# An antibody against the helical face of a bacterial regulator

The surface this antibody covers is made of short helices and the loops beside them. It offers several acidic side chains, a few leucines, a tyrosine and stretches of exposed backbone. It belongs to a putative bacterial transcriptional regulator, and the sequence here may be just one domain of that protein.

The target: MSHLSYKKLWKRLIDLDLTKTQLREGAGISTSTMSRLKVGSNVNTEVIVKICDYLSCRVEDICELEKSE

The starting antibody Fv, heavy and light variable domains: VH: EVQLVESGGGVVQPGRSLRLSCAASGFTFSDHWMHWVRQAPGKGLEWVAVIGADGSQKYYADSVKGRFTISRDNSKSTLYLQMNNLRAEDTAVYYCARELQRGGSPYWRANVHLDYWGQGTLVTVSS VL: QSVLTQPPSVSAAPGQKVTISCSGSSSNIGVKSVSWYQQLPGTAPKLLIYDNSERPSGIPDRFSGSKSGTSATLGITGLQTGDEADYYCGTWELKLNAYVFGGGTKLTVL

A model of the two together, with the target as the first chain:
Amino acid sequence: MSHLSYKKLWKRLIDLDLTKTQLREGAGISTSTMSRLKVGSNVNTEVIVKICDYLSCRVEDICELEKSE
Amino acid sequence: EVQLVESGGGVVQPGRSLRLSCAASGFTFSDHWMHWVRQAPGKGLEWVAVIGADGSQKYYADSVKGRFTISRDNSKSTLYLQMNNLRAEDTAVYYCARELQRGGSPYWRANVHLDYWGQGTLVTVSS
Amino acid sequence: QSVLTQPPSVSAAPGQKVTISCSGSSSNIGVKSVSWYQQLPGTAPKLLIYDNSERPSGIPDRFSGSKSGTSATLGITGLQTGDEADYYCGTWELKLNAYVFGGGTKLTVL
């Protein structure tokens, strides 16, 4: 079964020297939503839009489908 | 015609408060993020704060955090800046500015451009 | 020191051209679009260039903008005495969650 991976998001934050707190505050995301992103749980697609707007990037820049083992 | 008219400036003593208003007309106010920008006499532009179109997101320059509060009333097409604990270094002309919004975009705030500015209102903080 | 660095002044004769630079970083110009603002003496600023290179209605094409890497450039050709003003670059800074302006450049037409 595939799942949505946010490894690309975390790498992009490292490349920009941004903290997860800076992302959460800048993109207007709740702390509970941030916790779901960290563990790879489902989030509303509006969250993806907010992150992409904040980082000025495309959806494929922050997430991808990944096979579960 | 887009118009932004600031008011509420004046001379106040340090430690006091002022509330600035910006009356907007000629556009759908509730579609736009709105900004305050200030300029000390003889100095460059300094960004102060922004508020999202629905009022839910607010961001401030470090120099004003904890002292200033940006707000809006979309039913009155009016932007506000509550300035508490004023200091001499807050002396400036305060401009209201509209953020350019390109319609139909799914992006909240992909990029920030200030396309219309008011005439400014002068705040002087002196004893 | 400004997050965005501009030369404090530039000058040239009427009819000539100038460029005004704006140096930033990967967390601002490197990832976000740049605006340029013109402030004529005694007036409010106005938007001159947005989205790096786009002109609002009413701005003549002798004003141009570009961006490369973490730097942006405003170009002005056919200089007129009415172009004497302060010019500011501006963009969003992700690390501050704030909008930032350059320190401004005073253009003198001699």

Residues are numbered sequentially along each chain. Every structure here is predicted, and each change in binding is a computer model's judgement of that structure, not a measurement.

## The heavy-chain loops and the middle of CDR-L3

What happens with heavy Y107S, which removes a CDR-H3 ring that only grazes the target's Asp53? The variant ranks about level with the starting design, which stays in place. Serine grazes Asp53 too, so the ring probably contributes little.

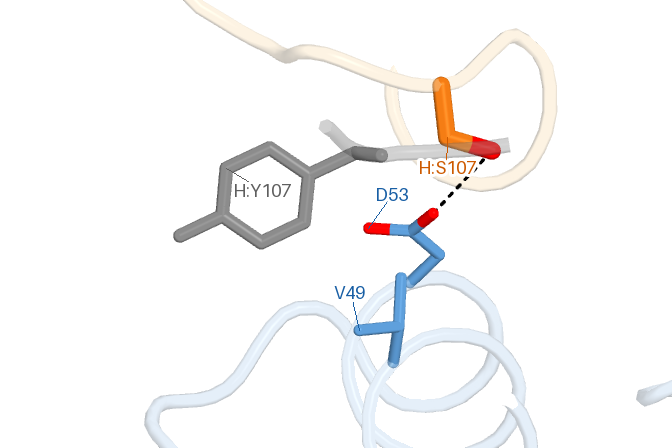
Heavy Y107S is shown near target Val49 and Asp53, with the old side chain gray, the new one orange and the target's residues blue. These views use one predicted model apiece and draw its polar contacts as dashes; the text follows the consensus of the predictions, so the two can differ.

Light Leu94, in CDR-L3, rests against the target's Leu18 and Tyr54, and its backbone hydrogen-bonds to Tyr54. How does light L94V fare? It ranks lower, and no reliable pose is predicted. Valine is still hydrophobic, but it is shorter and branches next to the backbone, so it may not reach the surface that leucine covers.

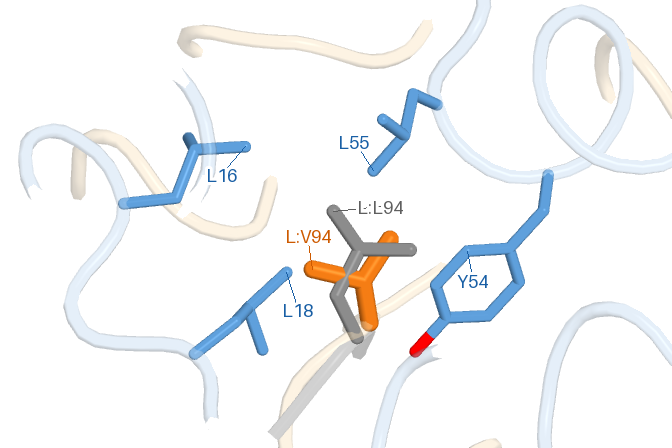
Light L94V is shown with target Leu16, Leu18, Tyr54 and Leu55.

Heavy Gln57, in CDR-H2, brushes the target's Gly26, Ala27 and Gly28. What does shortening it with Q57N do? The ranking hardly moves. Asparagine brushes only Gly28, which suggests that the other two contacts count for little.

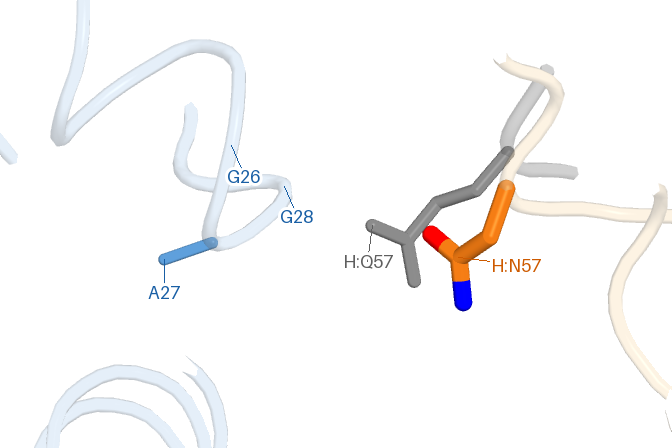
Heavy Q57N is shown with target Gly26, Ala27 and Gly28.

What about light L94G, which removes the side chain lying against target Leu18 and Tyr54? This design ranks far lower, with no dependable pose. Glycine offers no side chain to bury and makes a loop more flexible, and either effect could contribute.

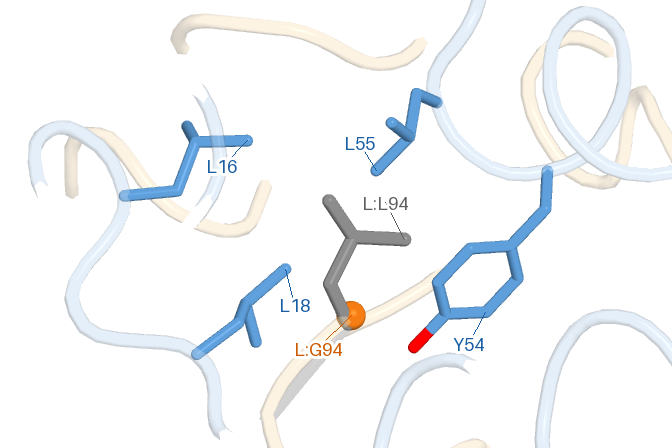
Light L94G is laid onto the earlier design's pose, with target Leu16, Leu18, Tyr54 and Leu55.

Next, heavy Q57M replaces the glutamine skimming target Gly26 to Gly28, while heavy A110E replaces a CDR-H3 alanine skimming target Asp53 and Ser56. Where does the pair land? It ranks about the same as the start, and neither mutation is kept. Met57 skims the same three residues and Glu110 only Asp53, so neither appears to find a real partner.

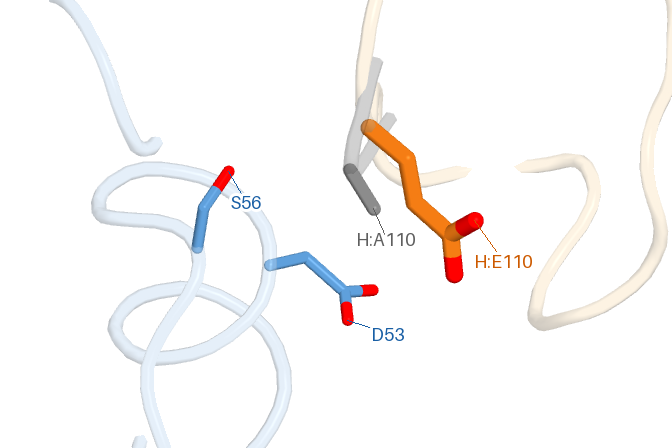
Heavy A110E is shown with target Asp53 and Ser56.

Heavy Pro106 lightly touches the target's Val49 and Asp53, and light Leu94 sits on its Leu18 and Tyr54. What follows from combining heavy P106R with light L94S? The result ranks far lower, and its pose is uncertain. A small polar serine would fit the pattern of losses at light 94, but replacing proline may also reshape CDR-H3, and the two effects cannot be separated.

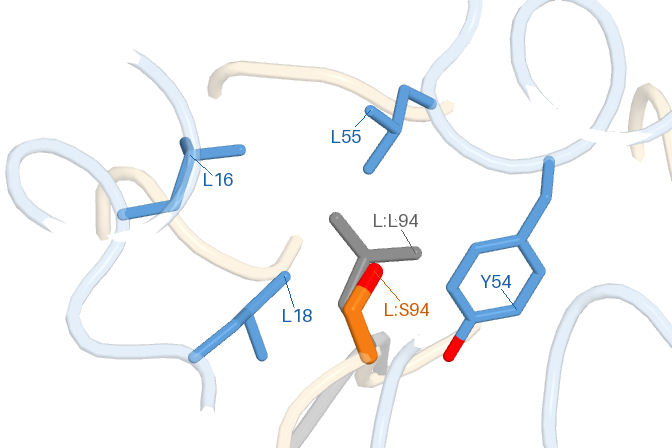
Light L94S is shown with target Leu16, Leu18, Tyr54 and Leu55.

Light Lys32, in CDR-L1, hydrogen-bonds to the backbone of target Asp53 and Tyr54, and both bonds to and lies against Ser56. How does light K32R do together with light L94N, at the leucine touching Leu18 and Tyr54? The pair ranks far lower and yields no trustworthy pose. Asparagine is close to leucine in size but polar, plausibly a poor match for a hydrophobic patch. Arginine's own effect remains unknown.

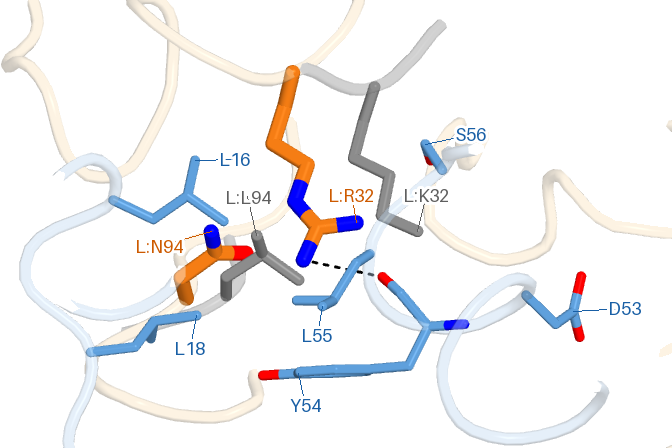
Light L94N and K32R are shown with target Leu16, Leu18, Asp53, Tyr54, Leu55 and Ser56.

Heavy Tyr59, in CDR-H2, lies against target Glu25 and Gly26 and hydrogen-bonds to their backbone, while heavy Tyr107 grazes Asp53. What if both become histidine, through Y59H and Y107H? The ranking is essentially unchanged, so the tyrosines stay. His59 rests on Gly26 without the hydrogen bonds, and His107 makes no lasting contact. Those bonds may be worth less than they look, perhaps because water can replace them.

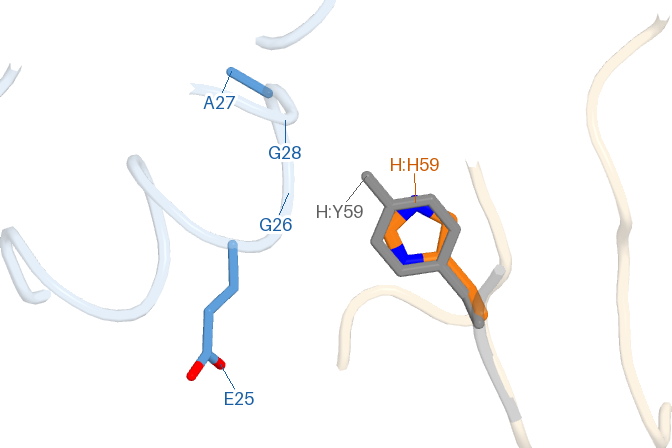
Heavy Y59H is shown with target Glu25, Gly26, Ala27 and Gly28.

What does a larger side chain do against target Leu18 and Tyr54, as in light L94W? It ranks far lower, again without a reliable pose. Tryptophan may simply be too bulky. With smaller, polar and larger replacements all in losing designs, the likely requirement is a hydrophobic side chain of leucine's size and shape.

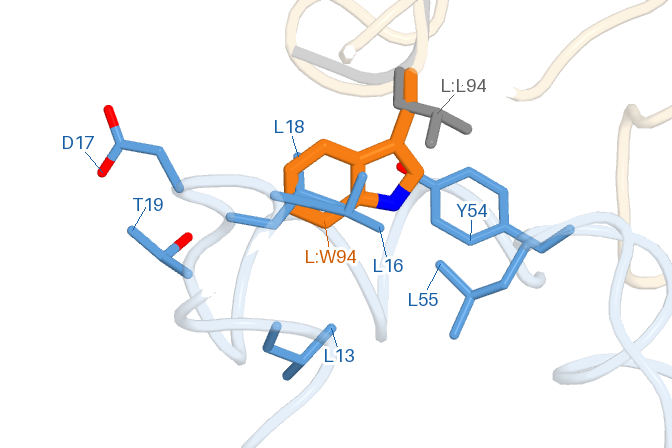
Light L94W is laid onto the earlier design's pose, with target Leu13, Leu16, Asp17, Leu18, Thr19, Tyr54 and Leu55.

## The light-chain loops and their neighbours

Heavy Ala53, in CDR-H2, has no lasting contact with the target, and light Ser26, in CDR-L1, just reaches its Leu16. What comes of heavy A53S with light S26R? The pair ranks higher than the start and becomes the best design so far. Ser53 still makes no steady contact, while Arg26 hydrogen-bonds to the backbone of target Asp15. A long, positive side chain plausibly suits this acidic edge, but neither mutation is tested alone, so the gain belongs to both together.

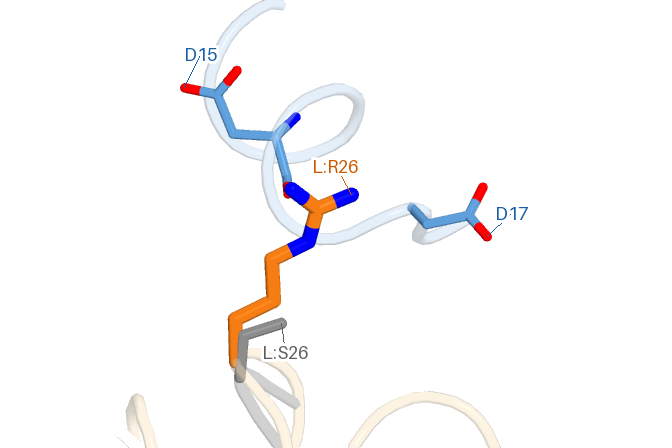
Light S26R is shown with target Asp15 and Asp17.

Light Asn97, in CDR-L3, hydrogen-bonds to target Tyr54 and to the backbone of Gln22. How does light N97T compare with the best design so far? It ranks higher and is carried forward. Threonine only brushes Gln22, Gly26 and Tyr54, but light Trp92 now lies against Tyr54 and hydrogen-bonds to it. The branched threonine may let the loop settle so that tryptophan can engage the tyrosine. A mutation can evidently give up its own bonds and still improve the predicted interface.

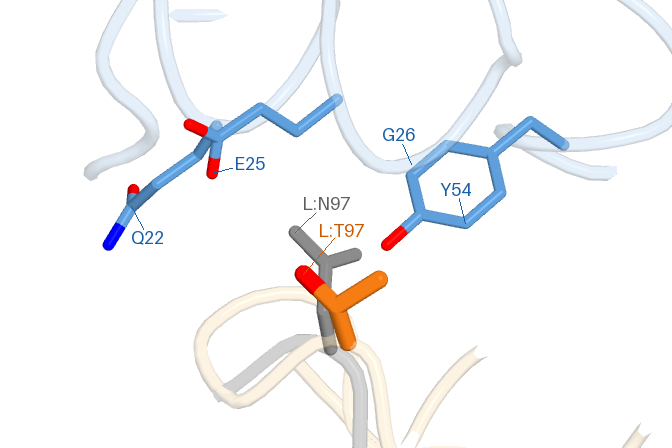
Light N97T is shown with target Gln22, Glu25, Gly26 and Tyr54.

Light Lys95 lies against target Asp17 and forms a salt bridge with it, while its backbone hydrogen-bonds to Gln22. What is the effect of light K95H? This variant ranks higher and takes over as the best design so far. Histidine loses the salt bridge but hydrogen-bonds to the backbone of Leu16 and Asp17, keeping the packing on Asp17 and the bond to Gln22. Elsewhere, the backbone of light Val31 gains a bond to target Ser56, and that of light Leu94 loses its bond to Tyr54. A compact ring bonded to backbone may hold this target loop better than a flexible, exposed charge.

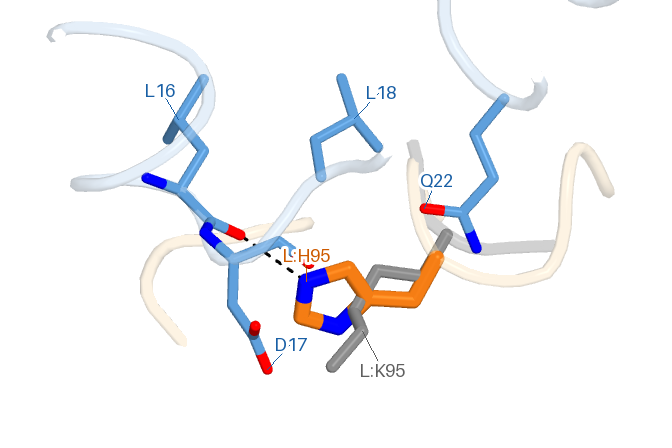
Light K95H is shown with target Leu16, Asp17, Leu18 and Gln22.

Now heavy L100F changes a CDR-H3 residue with no steady target contact, and light H95K replaces the histidine bonded to the backbone of target Leu16 and Asp17. How does this combination do? It ranks far lower, so Leu100 and His95 remain. The pose shifts, and Phe100 makes no lasting contact. Lys95 regains the salt bridge and lies against Asp17 and Gln22, but lacks histidine's hydrogen bonds. Light Val31 meets target Leu16, and light Leu94 recovers contacts with Leu18 and Tyr54, while heavy Tyr59 loses its packing on Glu25 and Gly26 and its bond to Glu25. Undoing K95H probably explains part of the drop, and phenylalanine may add to it by disturbing the antibody's own packing.

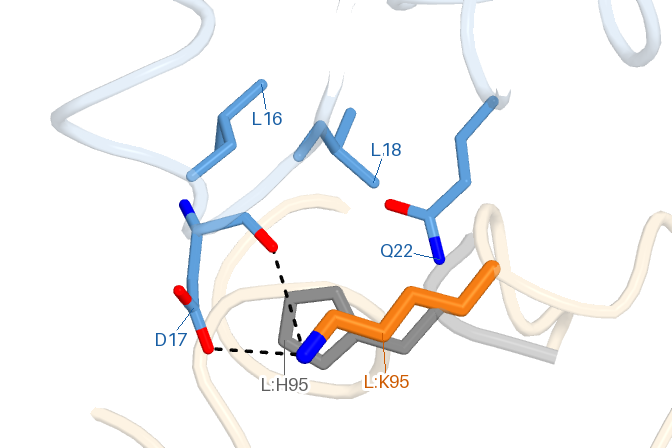
Light H95K is shown with target Leu16, Asp17, Leu18 and Gln22.

## The heavy-chain rim

In the best design so far, heavy Ala110 only skims target Asp53. What does heavy A110E do on its own? It ranks lower and is dropped. Glutamate makes glancing contact with Asp53 and Ser56. Repulsion from Asp53 is conceivable, but the same mutation cost nothing evident alongside Q57M in the starting design, and the contacts do not explain the difference.

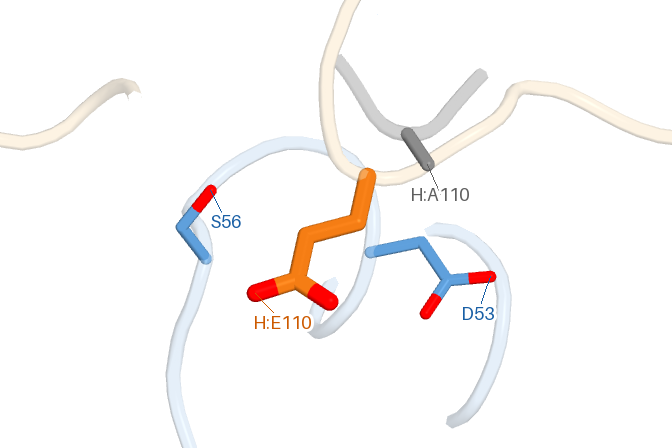
Heavy A110E is shown with target Asp53 and Ser56.

Heavy Arg102, in CDR-H3, has no consistent contact with the target. What happens when R102Y trades its charge for an aromatic ring? The design ranks about where it did, and arginine stays. Tyrosine makes no steady contact either, so the position probably lies outside the interface.

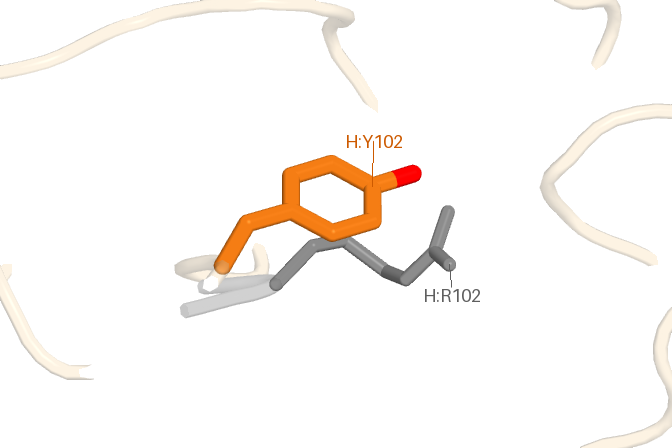
Heavy R102Y is shown, with no target residue close enough to be drawn.

And heavy Q57M alone, where glutamine now brushes target Glu25 through Gly28? There is no appreciable change in rank, and the mutation is not kept. Methionine brushes Gly26, Ala27 and Gly28. Glutamine, asparagine and methionine all behave alike here, as expected of a loose contact at the rim.

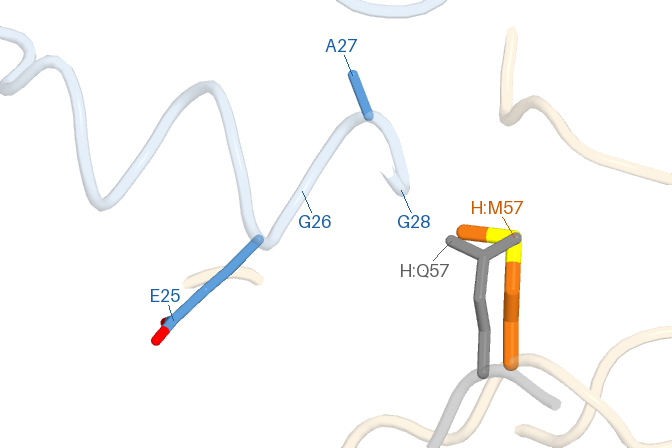
Heavy Q57M is shown with target Glu25, Gly26, Ala27 and Gly28.

## The whole interface

The best design overall carries heavy A53S and light S26R, N97T and K95H. It ranks far higher than the start in predicted binding, and its modelled interface is moderately confident.

Its sequence: VH: EVQLVESGGGVVQPGRSLRLSCAASGFTFSDHWMHWVRQAPGKGLEWVAVIGSDGSQKYYADSVKGRFTISRDNSKSTLYLQMNNLRAEDTAVYYCARELQRGGSPYWRANVHLDYWGQGTLVTVSS VL: QSVLTQPPSVSAAPGQKVTISCSGSRSNIGVKSVSWYQQLPGTAPKLLIYDNSERPSGIPDRFSGSKSGTSATLGITGLQTGDEADYYCGTWELHLTAYVFGGGTKLTVL

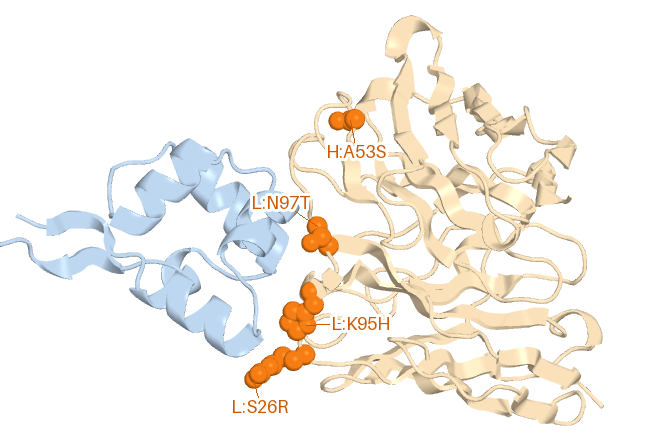
The whole final complex is shown with the target pale blue, the binder pale orange and the side chains that differ from the start as orange spheres.

What does this target want from a binder? The predictions favor light-chain loops that enclose its Tyr54 and hydrogen-bond to nearby backbone. At light 94 they favor leucine, which rests on Tyr54, and at light 97 threonine, apparently because Trp92 can then engage that same tyrosine. At light 95, histidine bonded to the backbone of target Leu16 and Asp17 is preferred over a lysine salt bridge.

In CDR-L1, light Arg26 reaches target Asp15 and Leu16, though its benefit is seen only together with heavy Ser53. Light Lys32 bonds to target Asp53, Tyr54 and Ser56, and the backbone of light Val31 also holds Ser56. On the heavy chain, Tyr59 covers target Glu25 and Gly26, where a histidine ring also seems tolerated, and Trp108, never varied, lies against target Glu46 and Lys50.

The predictions argue against shrinking, enlarging or adding polarity to light Leu94, against pairing heavy Phe100 with light Lys95, and against glutamate at heavy 110 in the improved design. The substitutions tried at heavy 57, 102 and 107, which touch the target lightly or not at all, offer no predicted gain.